Q: The target is the XkdN-like protein, with this sequence: MDMKSFLKQNVRKPEEEKVIATKRVLKENGEPEEWIIKAITNTTDDRLRKNNTKTVNRGKGVYVPELDTTAYLKDLVVNSVVYPDLENKEAQDSWNVMGAGQLLDCLLLPGEYNALVEKVQKINGWDISLPDLVDEAKN

The starting minibinder is: SRREEMEEFVREIRRHADEMSDDRRKRIIKKIENYQIMLEFALRRMADSGASEDEEEEVEQELRAVKDLLDFLRRMR

This is the structural model for those sequences.
């Protein structure tokens, strides 16, 4: 068995996907802007989880990590969006906010944000099957 | 049923936890964290959309079971 399939040149690049995150942001021609999303790397994902995890005292001197899932999801979305550039200063200043997460909150209605979260989860390969997890634990 | 599937899942993960390598345990924890994240996201959407009380309680029960399982796995180091 050889490792040919695992060489970088033989592995497909992660796809970019165009999405209409909102109909409220329009091009000059009046059509909705097309956002571009892509999968993040495992290294980036590990950093995002670490940045949004805190140690919580569960009593009796037992400390466990706890992931702030709401904050993590926002970071995942921000890091998965290629276009628009959510770090753009002019855009943030026009909304009187600081940071990509706050800009995202200004650009999207709650339902639009939720729909974008679902697309970001999908492009990042979140496909969770409880039977498959049990099988992985056995092997 | 959904409840029975979650109970079996928790039971089987706990049963095999001692046999998992550190690398496998870390991978399983990350995937269970993804499931936790999806459940919390679903619960927030249910609150906004007016889901039935029974549906919300079922997701809340799953979430509690998942969080307890994660605490167990994280302490095993």
């Amino acid at each position: 068995m050889d490792m040919k399939s695992f060489l970088k040149q033989n592995v497909r690049k992660p796809e970019e996907e165009k999405v209409i995150a909102t109909k409220r942001v329009l091009k000059e021609n009046g059509e909705p802007e097309e956002w571009i999303i892509k999968a993040i790397t495992n290294t980036t994902d590990d950093r995002l989880r670490k940045n949004n995890t805190k140690t919580v005292n569960r009593g009796k001197g037992v400390y466990v990590p706890e992931l702030d899932t709401t904050a993590y999801l926002k970071d995942l979305v921000v890091n998965s969006v290629v276009y628009p550039d959510l770090e753009n200063k002019e855009a943030q200043d026009s909304w009187n906010v600081m940071g990509a997460g706050q800009l995202l909150d200004c650009l999207l209605l709650p339902g639009e944000y939720n729909a974008l979260v679902e697309k970001v989860q999908k492009i990042n390969g979140w496909d969770i099957s409880l039977p498959d997890l049990v099988d992985e634990a056995k092997n | 049923s959904r409840r029975e599937e979650m109970e079996e899942f928790v039971r089987e993960i706990r049963r095999h936890a001692d046999e998992m390598s550190d690398d496998r345990r870390k991978r399983i924890i990350k995937k269970i964290e993804n499931y936790q994240i999806m459940l919390e996201f679903a619960l927030r959407r249910m609150a906004d959309s007016g889901a039935s009380e029974d549906e919300e309680e079922e997701v809340e029960q799953e979430l509690r079971a998942v969080k307890d399982l994660l605490d167990f796995l994280r302490r095993m180091r």

A: Every structure and effect on binding described here is a computed prediction, not a laboratory measurement.

Q: Does the binder mutation Glu12Gln undermine what the starting design does well?

A: No, it keeps pace in predicted binding. Either side chain rests against target Val134 from helix 1, so the charge seems unimportant. The parent sequence, meaning the best design so far, stays unchanged.

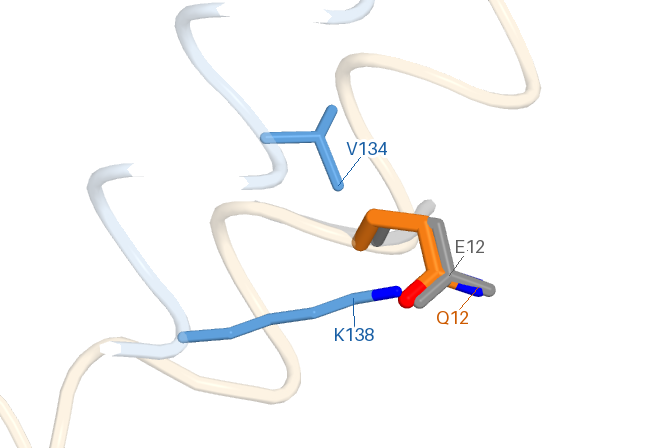
Glu12Gln is shown with the old side chain in gray, the new one in orange, and target Val134 and Lys138 in blue. In every panel, a dashed line is a polar contact in that particular model; the discussion ignores those that don't recur across predictions.

Q: After Asp71Glu, does the binder attach better?

A: No, it is predicted to attach about as before, so Asp71 stays. The longer side chain loses the salt bridge from helix 3 to target Arg58, suggesting that this pairing contributes little.

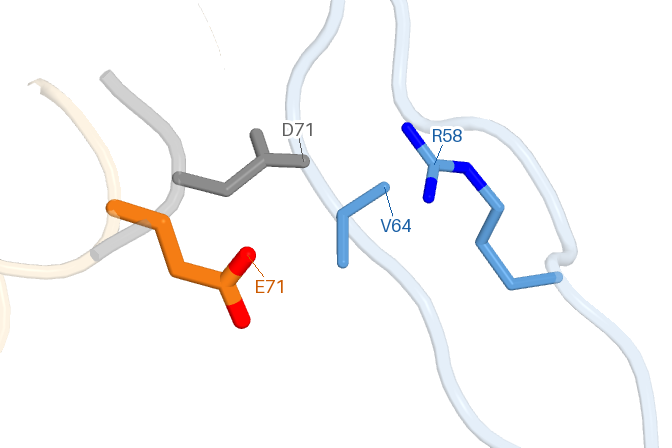
Asp71Glu is shown with target Arg58 and Val64.

Q: Do Arg24Tyr and Asn34Tyr, both in helix 2, improve complementarity at the interface?

A: No, modelled binding is essentially unchanged, and neither is kept. Binder Tyr24 loses the hydrogen bond to the backbone of target Asn139. Binder Tyr34 hydrogen bonds to target Asp45 instead of Arg49 and meets the target's Tyr72 and Trp126. Gains and losses may cancel.

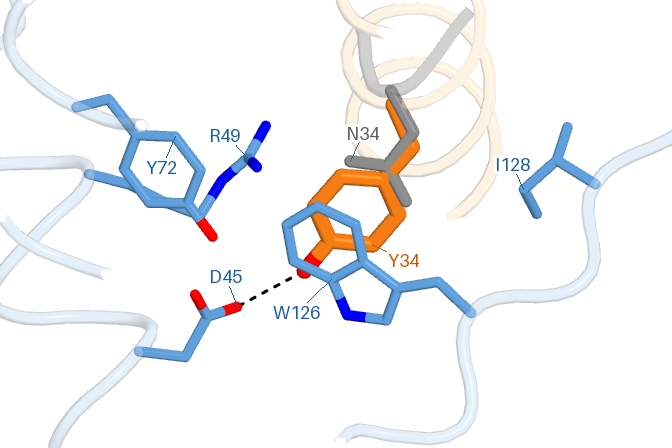
Asn34Tyr is shown with target Asp45, Arg49, Tyr72 and Trp126.

Q: Does Ile37Arg give the target a stronger partner?

A: No, a far weaker one is predicted, so Ile37 stays. From helix 2, the isoleucine nestles among target Leu67, Thr69, Tyr72, Leu73 and Trp126. This largely hydrophobic patch probably cannot accommodate a long, charged side chain, though the mutant cannot be placed reliably enough to read its contacts.

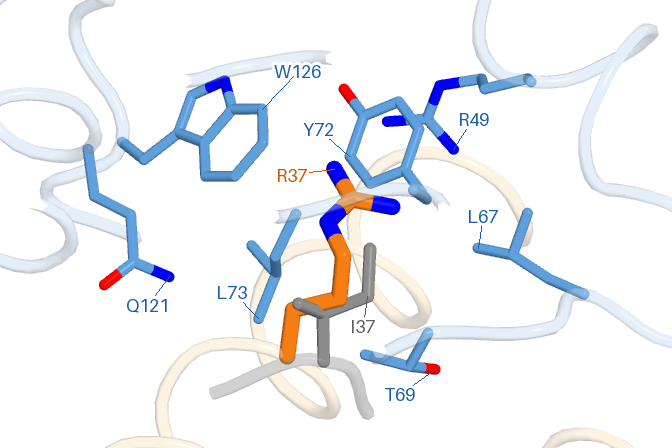
Ile37Arg is shown with target Leu67, Thr69, Tyr72, Leu73 and Trp126.

Q: Do Phe9Ile and Ile37Gly undermine the parent sequence?

A: Yes, predicted binding falls, and both are dropped. In helix 1, Ile9 loses target Leu133, while binder Gly37 only grazes target Thr69 and Leu73. Neighboring binder Met38 also loses its packing. Reduced hydrophobic contact is the likely cause, but either mutation could be responsible.

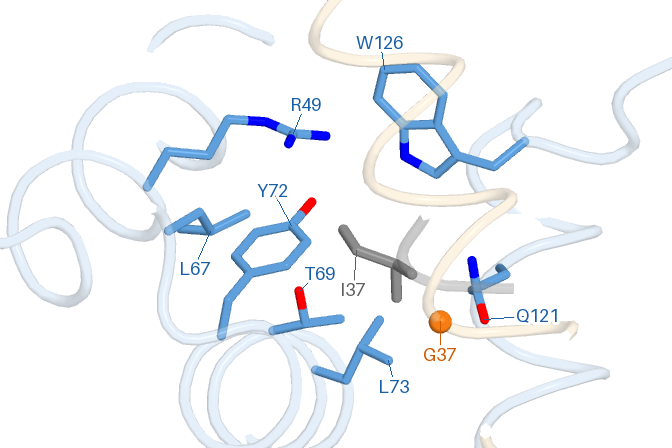
Ile37Gly is shown with target Thr69, Tyr72, Leu73 and Trp126.

Q: With Phe9Leu and Met20His, does the binder attach better?

A: No, computed binding is about as before, and neither is kept. Binder Leu9 holds target Leu133 and Val134 but gives up Leu130, which binder Glu5 and Met6 now touch, perhaps compensating. In the binder's loop, His20 replaces packing against target Ala137 with a hydrogen bond to its backbone.

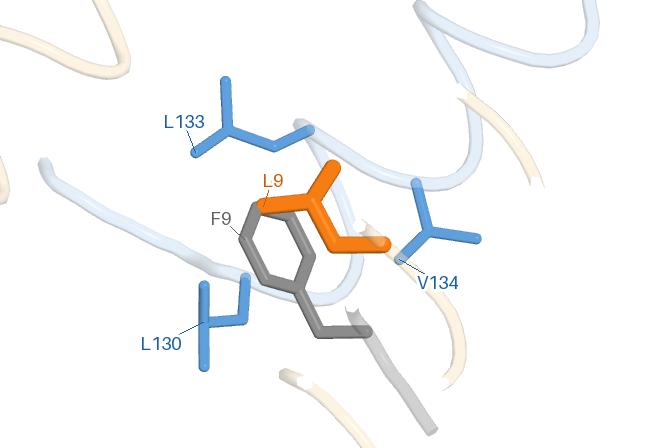
Phe9Leu is shown with target Leu130, Leu133 and Val134.

Q: Does Asn34Lys improve complementarity?

A: Yes, predicted binding improves greatly, and this mutant becomes the parent sequence. Lysine gives up the hydrogen bond to target Arg49 but still lies against Trp126 and Ile128, which may suit its long hydrocarbon stem. Binder Lys30 trades a close approach to the like charge of target Arg49 for a backbone hydrogen bond to it, though it loses a salt bridge to target Asp45. That rearrangement may also help.

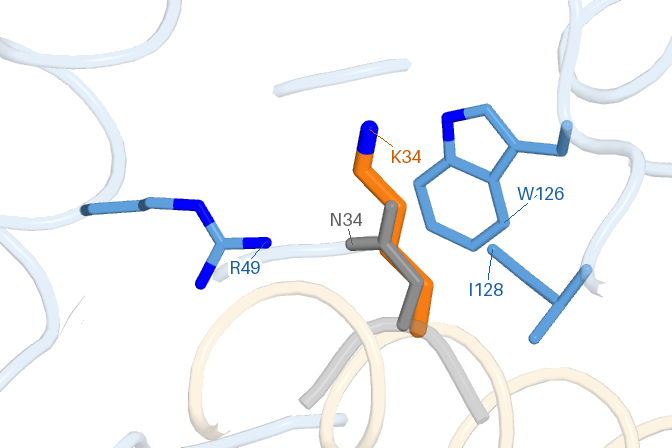
Asn34Lys is shown with target Arg49, Trp126 and Ile128.

Q: Do Arg24Ser and Phe41Leu make a stronger partner?

A: No, a weaker one is expected, and both are discarded. Binder Ser24 loses the hydrogen bond to target Asn139. Further along helix 2, Phe41 covers target Asn114, Val117 and Glu118, whereas leucine touches only Leu73. Either loss could matter.

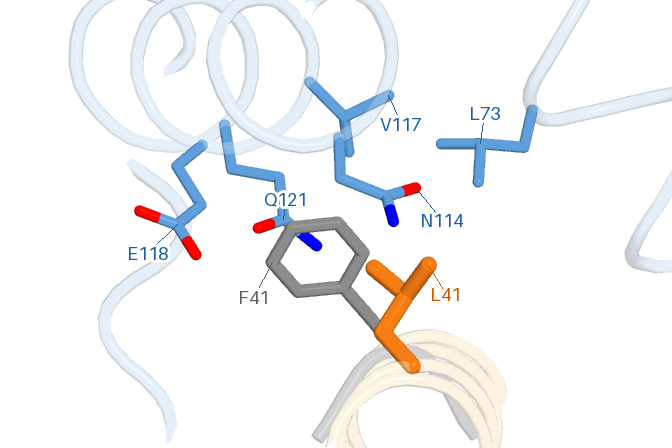
Phe41Leu is shown with target Leu73, Asn114, Val117 and Glu118.

Q: Does His16Tyr undermine the parent sequence?

A: No, it keeps pace in the prediction, and the parent sequence stands. Both rings reach from helix 1 to target Ala137 and Lys138, apparently doing the same job.

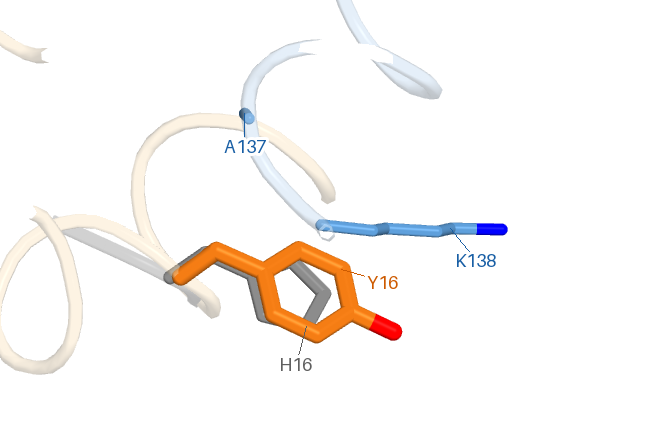
His16Tyr is shown with target Ala137 and Lys138.

Q: With Lys34 now in the binder, does Glu12Gln make it attach better?

A: No, modelled attachment is about as before. Contact with target Val134 persists, and the binder retains Glu12.

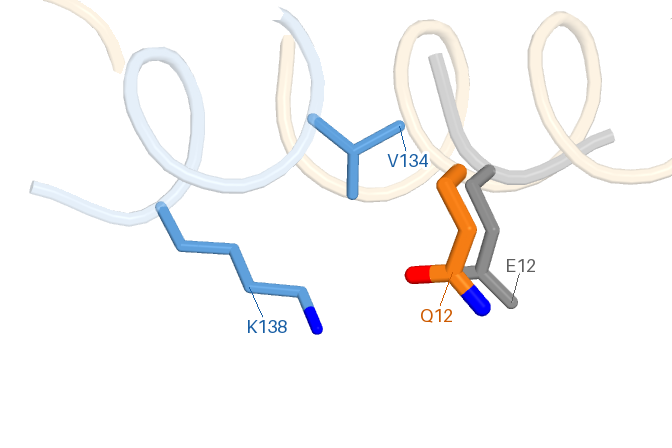
Glu12Gln is shown with target Val134 and Lys138.

Q: Do Glu33Lys and Lys34Leu improve the fit?

A: No, predicted binding worsens, and neither is kept. Binder Leu34 preserves the packing against target Trp126 and Ile128, but reversing the charge at position 33 removes a salt bridge to target Arg49. Binder Lys30 also loses its hold on target Asp46 and Arg49. Disrupted charge pairing is plausible, though the two mutations' effects cannot be separated.

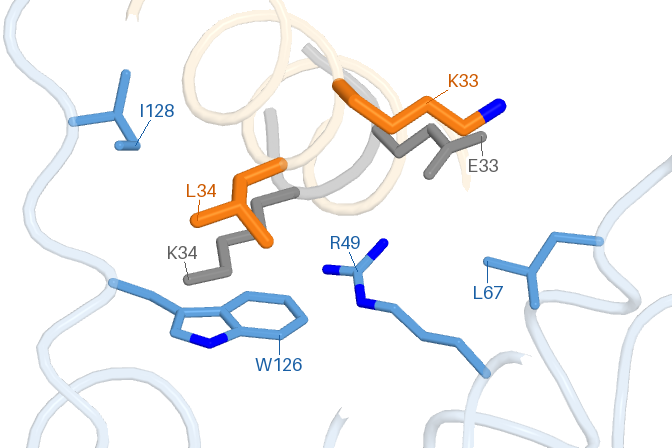
Glu33Lys and Lys34Leu are shown with target Arg49, Leu67, Trp126 and Ile128.

Q: Do His16Tyr and Arg24Lys give the target a stronger partner?

A: Yes, a stronger one is predicted, and both enter the parent sequence. Binder Tyr16 keeps histidine's contacts. Binder Lys24 hydrogen bonds to the target backbone at both Glu136 and Asn139, where arginine bonds only to Asn139. Since His16Tyr alone is neutral, the gain probably comes from lysine, perhaps aided by tyrosine, with its amine suiting the carbonyls at the end of the target's helix.

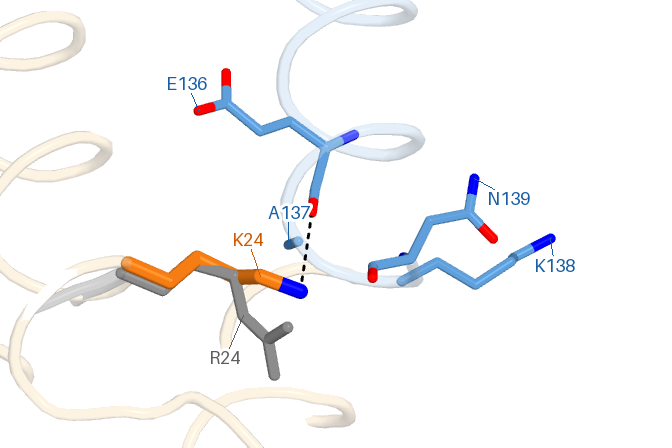
Arg24Lys is shown with target Glu136, Ala137 and Asn139.

Q: Do Lys24Arg and Ile37Thr undermine the new parent sequence?

A: Yes, computed binding weakens, so both are dropped. Binder Arg24 loses the bond to target Glu136. The polar Thr37 loses target Thr69 and hydrogen bonds to target Arg49, whose salt bridge with binder Glu33 disappears. Undoing Lys24 could itself explain the decline, leaving threonine's share uncertain.

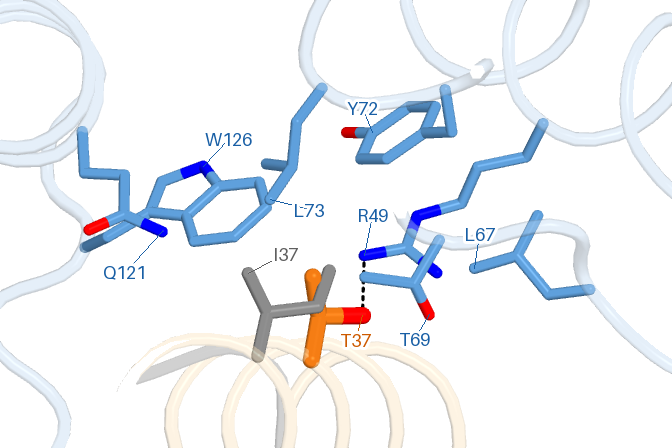
Ile37Thr is shown with target Arg49, Thr69, Tyr72, Leu73 and Trp126.

Q: After Lys24Arg and Ile28Val, does the binder attach better?

A: No, it is predicted to attach less well, and neither is kept. In helix 2, Val28 still touches target Glu136 and Ala137. Binder Arg24 bonds to the target backbone at Ala137 instead of Glu136, retaining Asn139. Losing lysine may again be the cost, though the smaller valine could contribute.

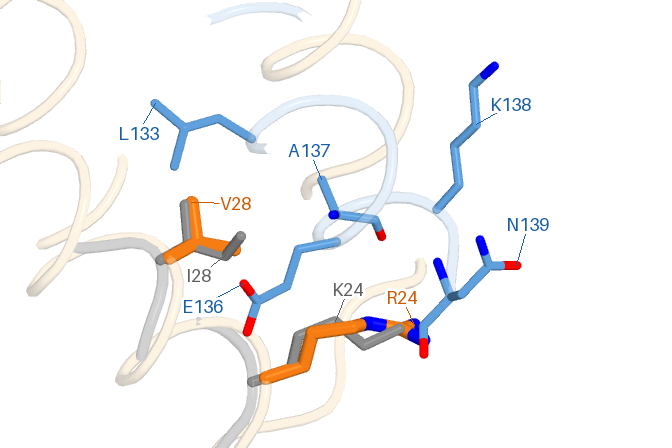
Lys24Arg and Ile28Val are shown with target Glu136, Ala137 and Asn139.

Q: Do Ile28Val and Glu40Arg improve complementarity?

A: No, modelled binding worsens, and the parent sequence stands. In helix 2, Arg40 preserves the hydrogen bond to target Thr69. Binder Val28 loses target Ala137, and binder Lys24 loses its bond to target Glu136. A looser fit there may be responsible, but so may the charge reversal.

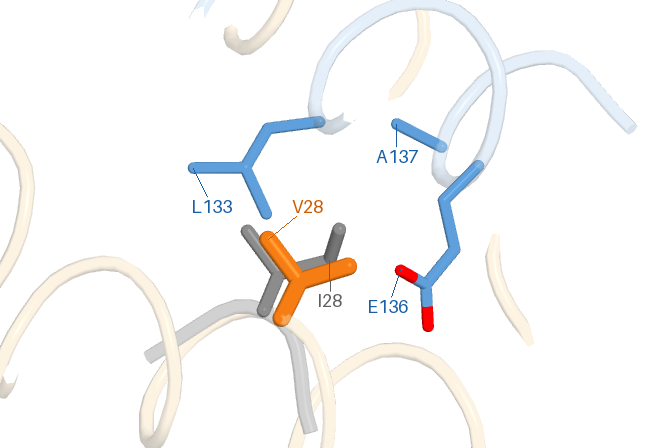
Ile28Val is shown with target Leu133, Glu136 and Ala137.

Q: Does Glu12Gln make this parent sequence a stronger partner?

A: No, an equivalent one is predicted, so Glu12 remains. Glutamine again touches target Val134, and a new hydrogen bond from binder Arg44 to target Asn114 brings no evident benefit.

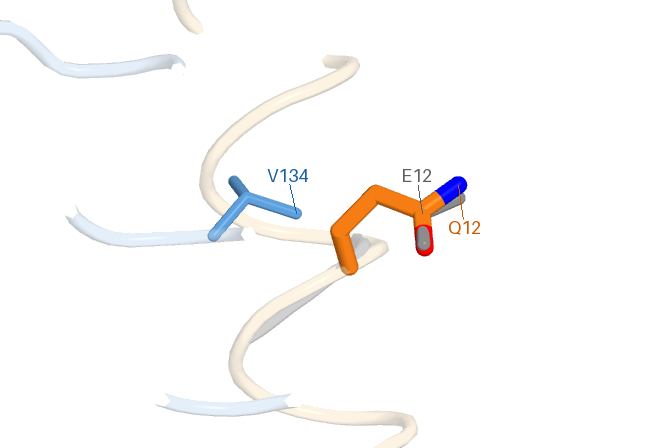
Glu12Gln is shown with target Val134.

Q: Do Lys24Ala and Glu40Asp undermine what the parent sequence does well?

A: Yes, predicted binding falls sharply, and both are rejected. Binder Asp40 still hydrogen bonds to target Thr69, whereas binder Ala24 loses both backbone bonds and has no lasting target contact. That points toward position 24, although the shorter aspartate may share the cost.

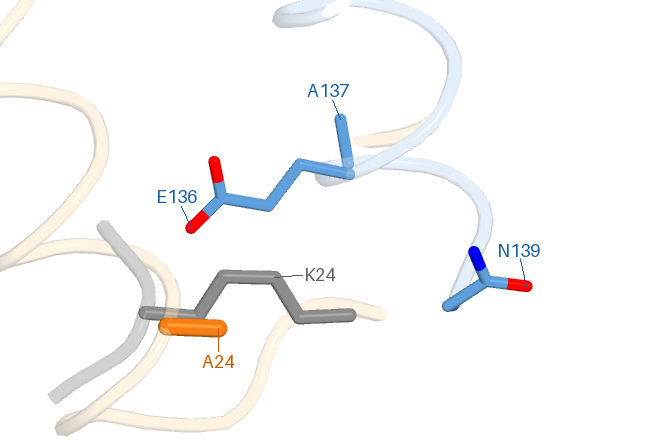
Lys24Ala is shown with target Glu136, Ala137 and Asn139.

Q: Which design is best overall?

A: The one carrying His16Tyr, Arg24Lys and Asn34Lys, which is predicted to bind far better than the start: SRREEMEEFVREIRRYADEMSDDKRKRIIKKIEKYQIMLEFALRRMADSGASEDEEEEVEQELRAVKDLLDFLRRMR

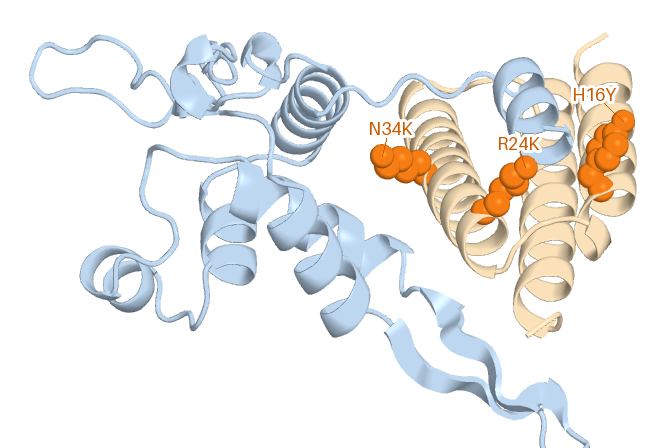
The final complex is shown with the target in pale blue, the binder in pale orange and the mutated side chains as orange spheres.

Q: What does this target want from a binder?

A: The predictions favor an interface carried mainly by helix 2. They prefer lysine at binder position 34, lying against target Trp126 and Ile128, and lysine at 24, bonding to the target backbone at Glu136 and Asn139. Hydrophobic binder Ile37 suits the patch around target Tyr72, Leu73 and Trp126.

With less certainty, because these positions change only in double mutants, they favor the binder's aromatic Phe41, hydrophobic Ile28 and acidic Glu33, the last facing target Arg49. Binder positions 9, 12, 16 and 71 tolerate the similar side chains tried.

Above all, the predictions argue against arginine at binder position 37. They also disfavor the double mutants that shrink 24, 28, 37 or 41, or reverse the charge at 33 or 40.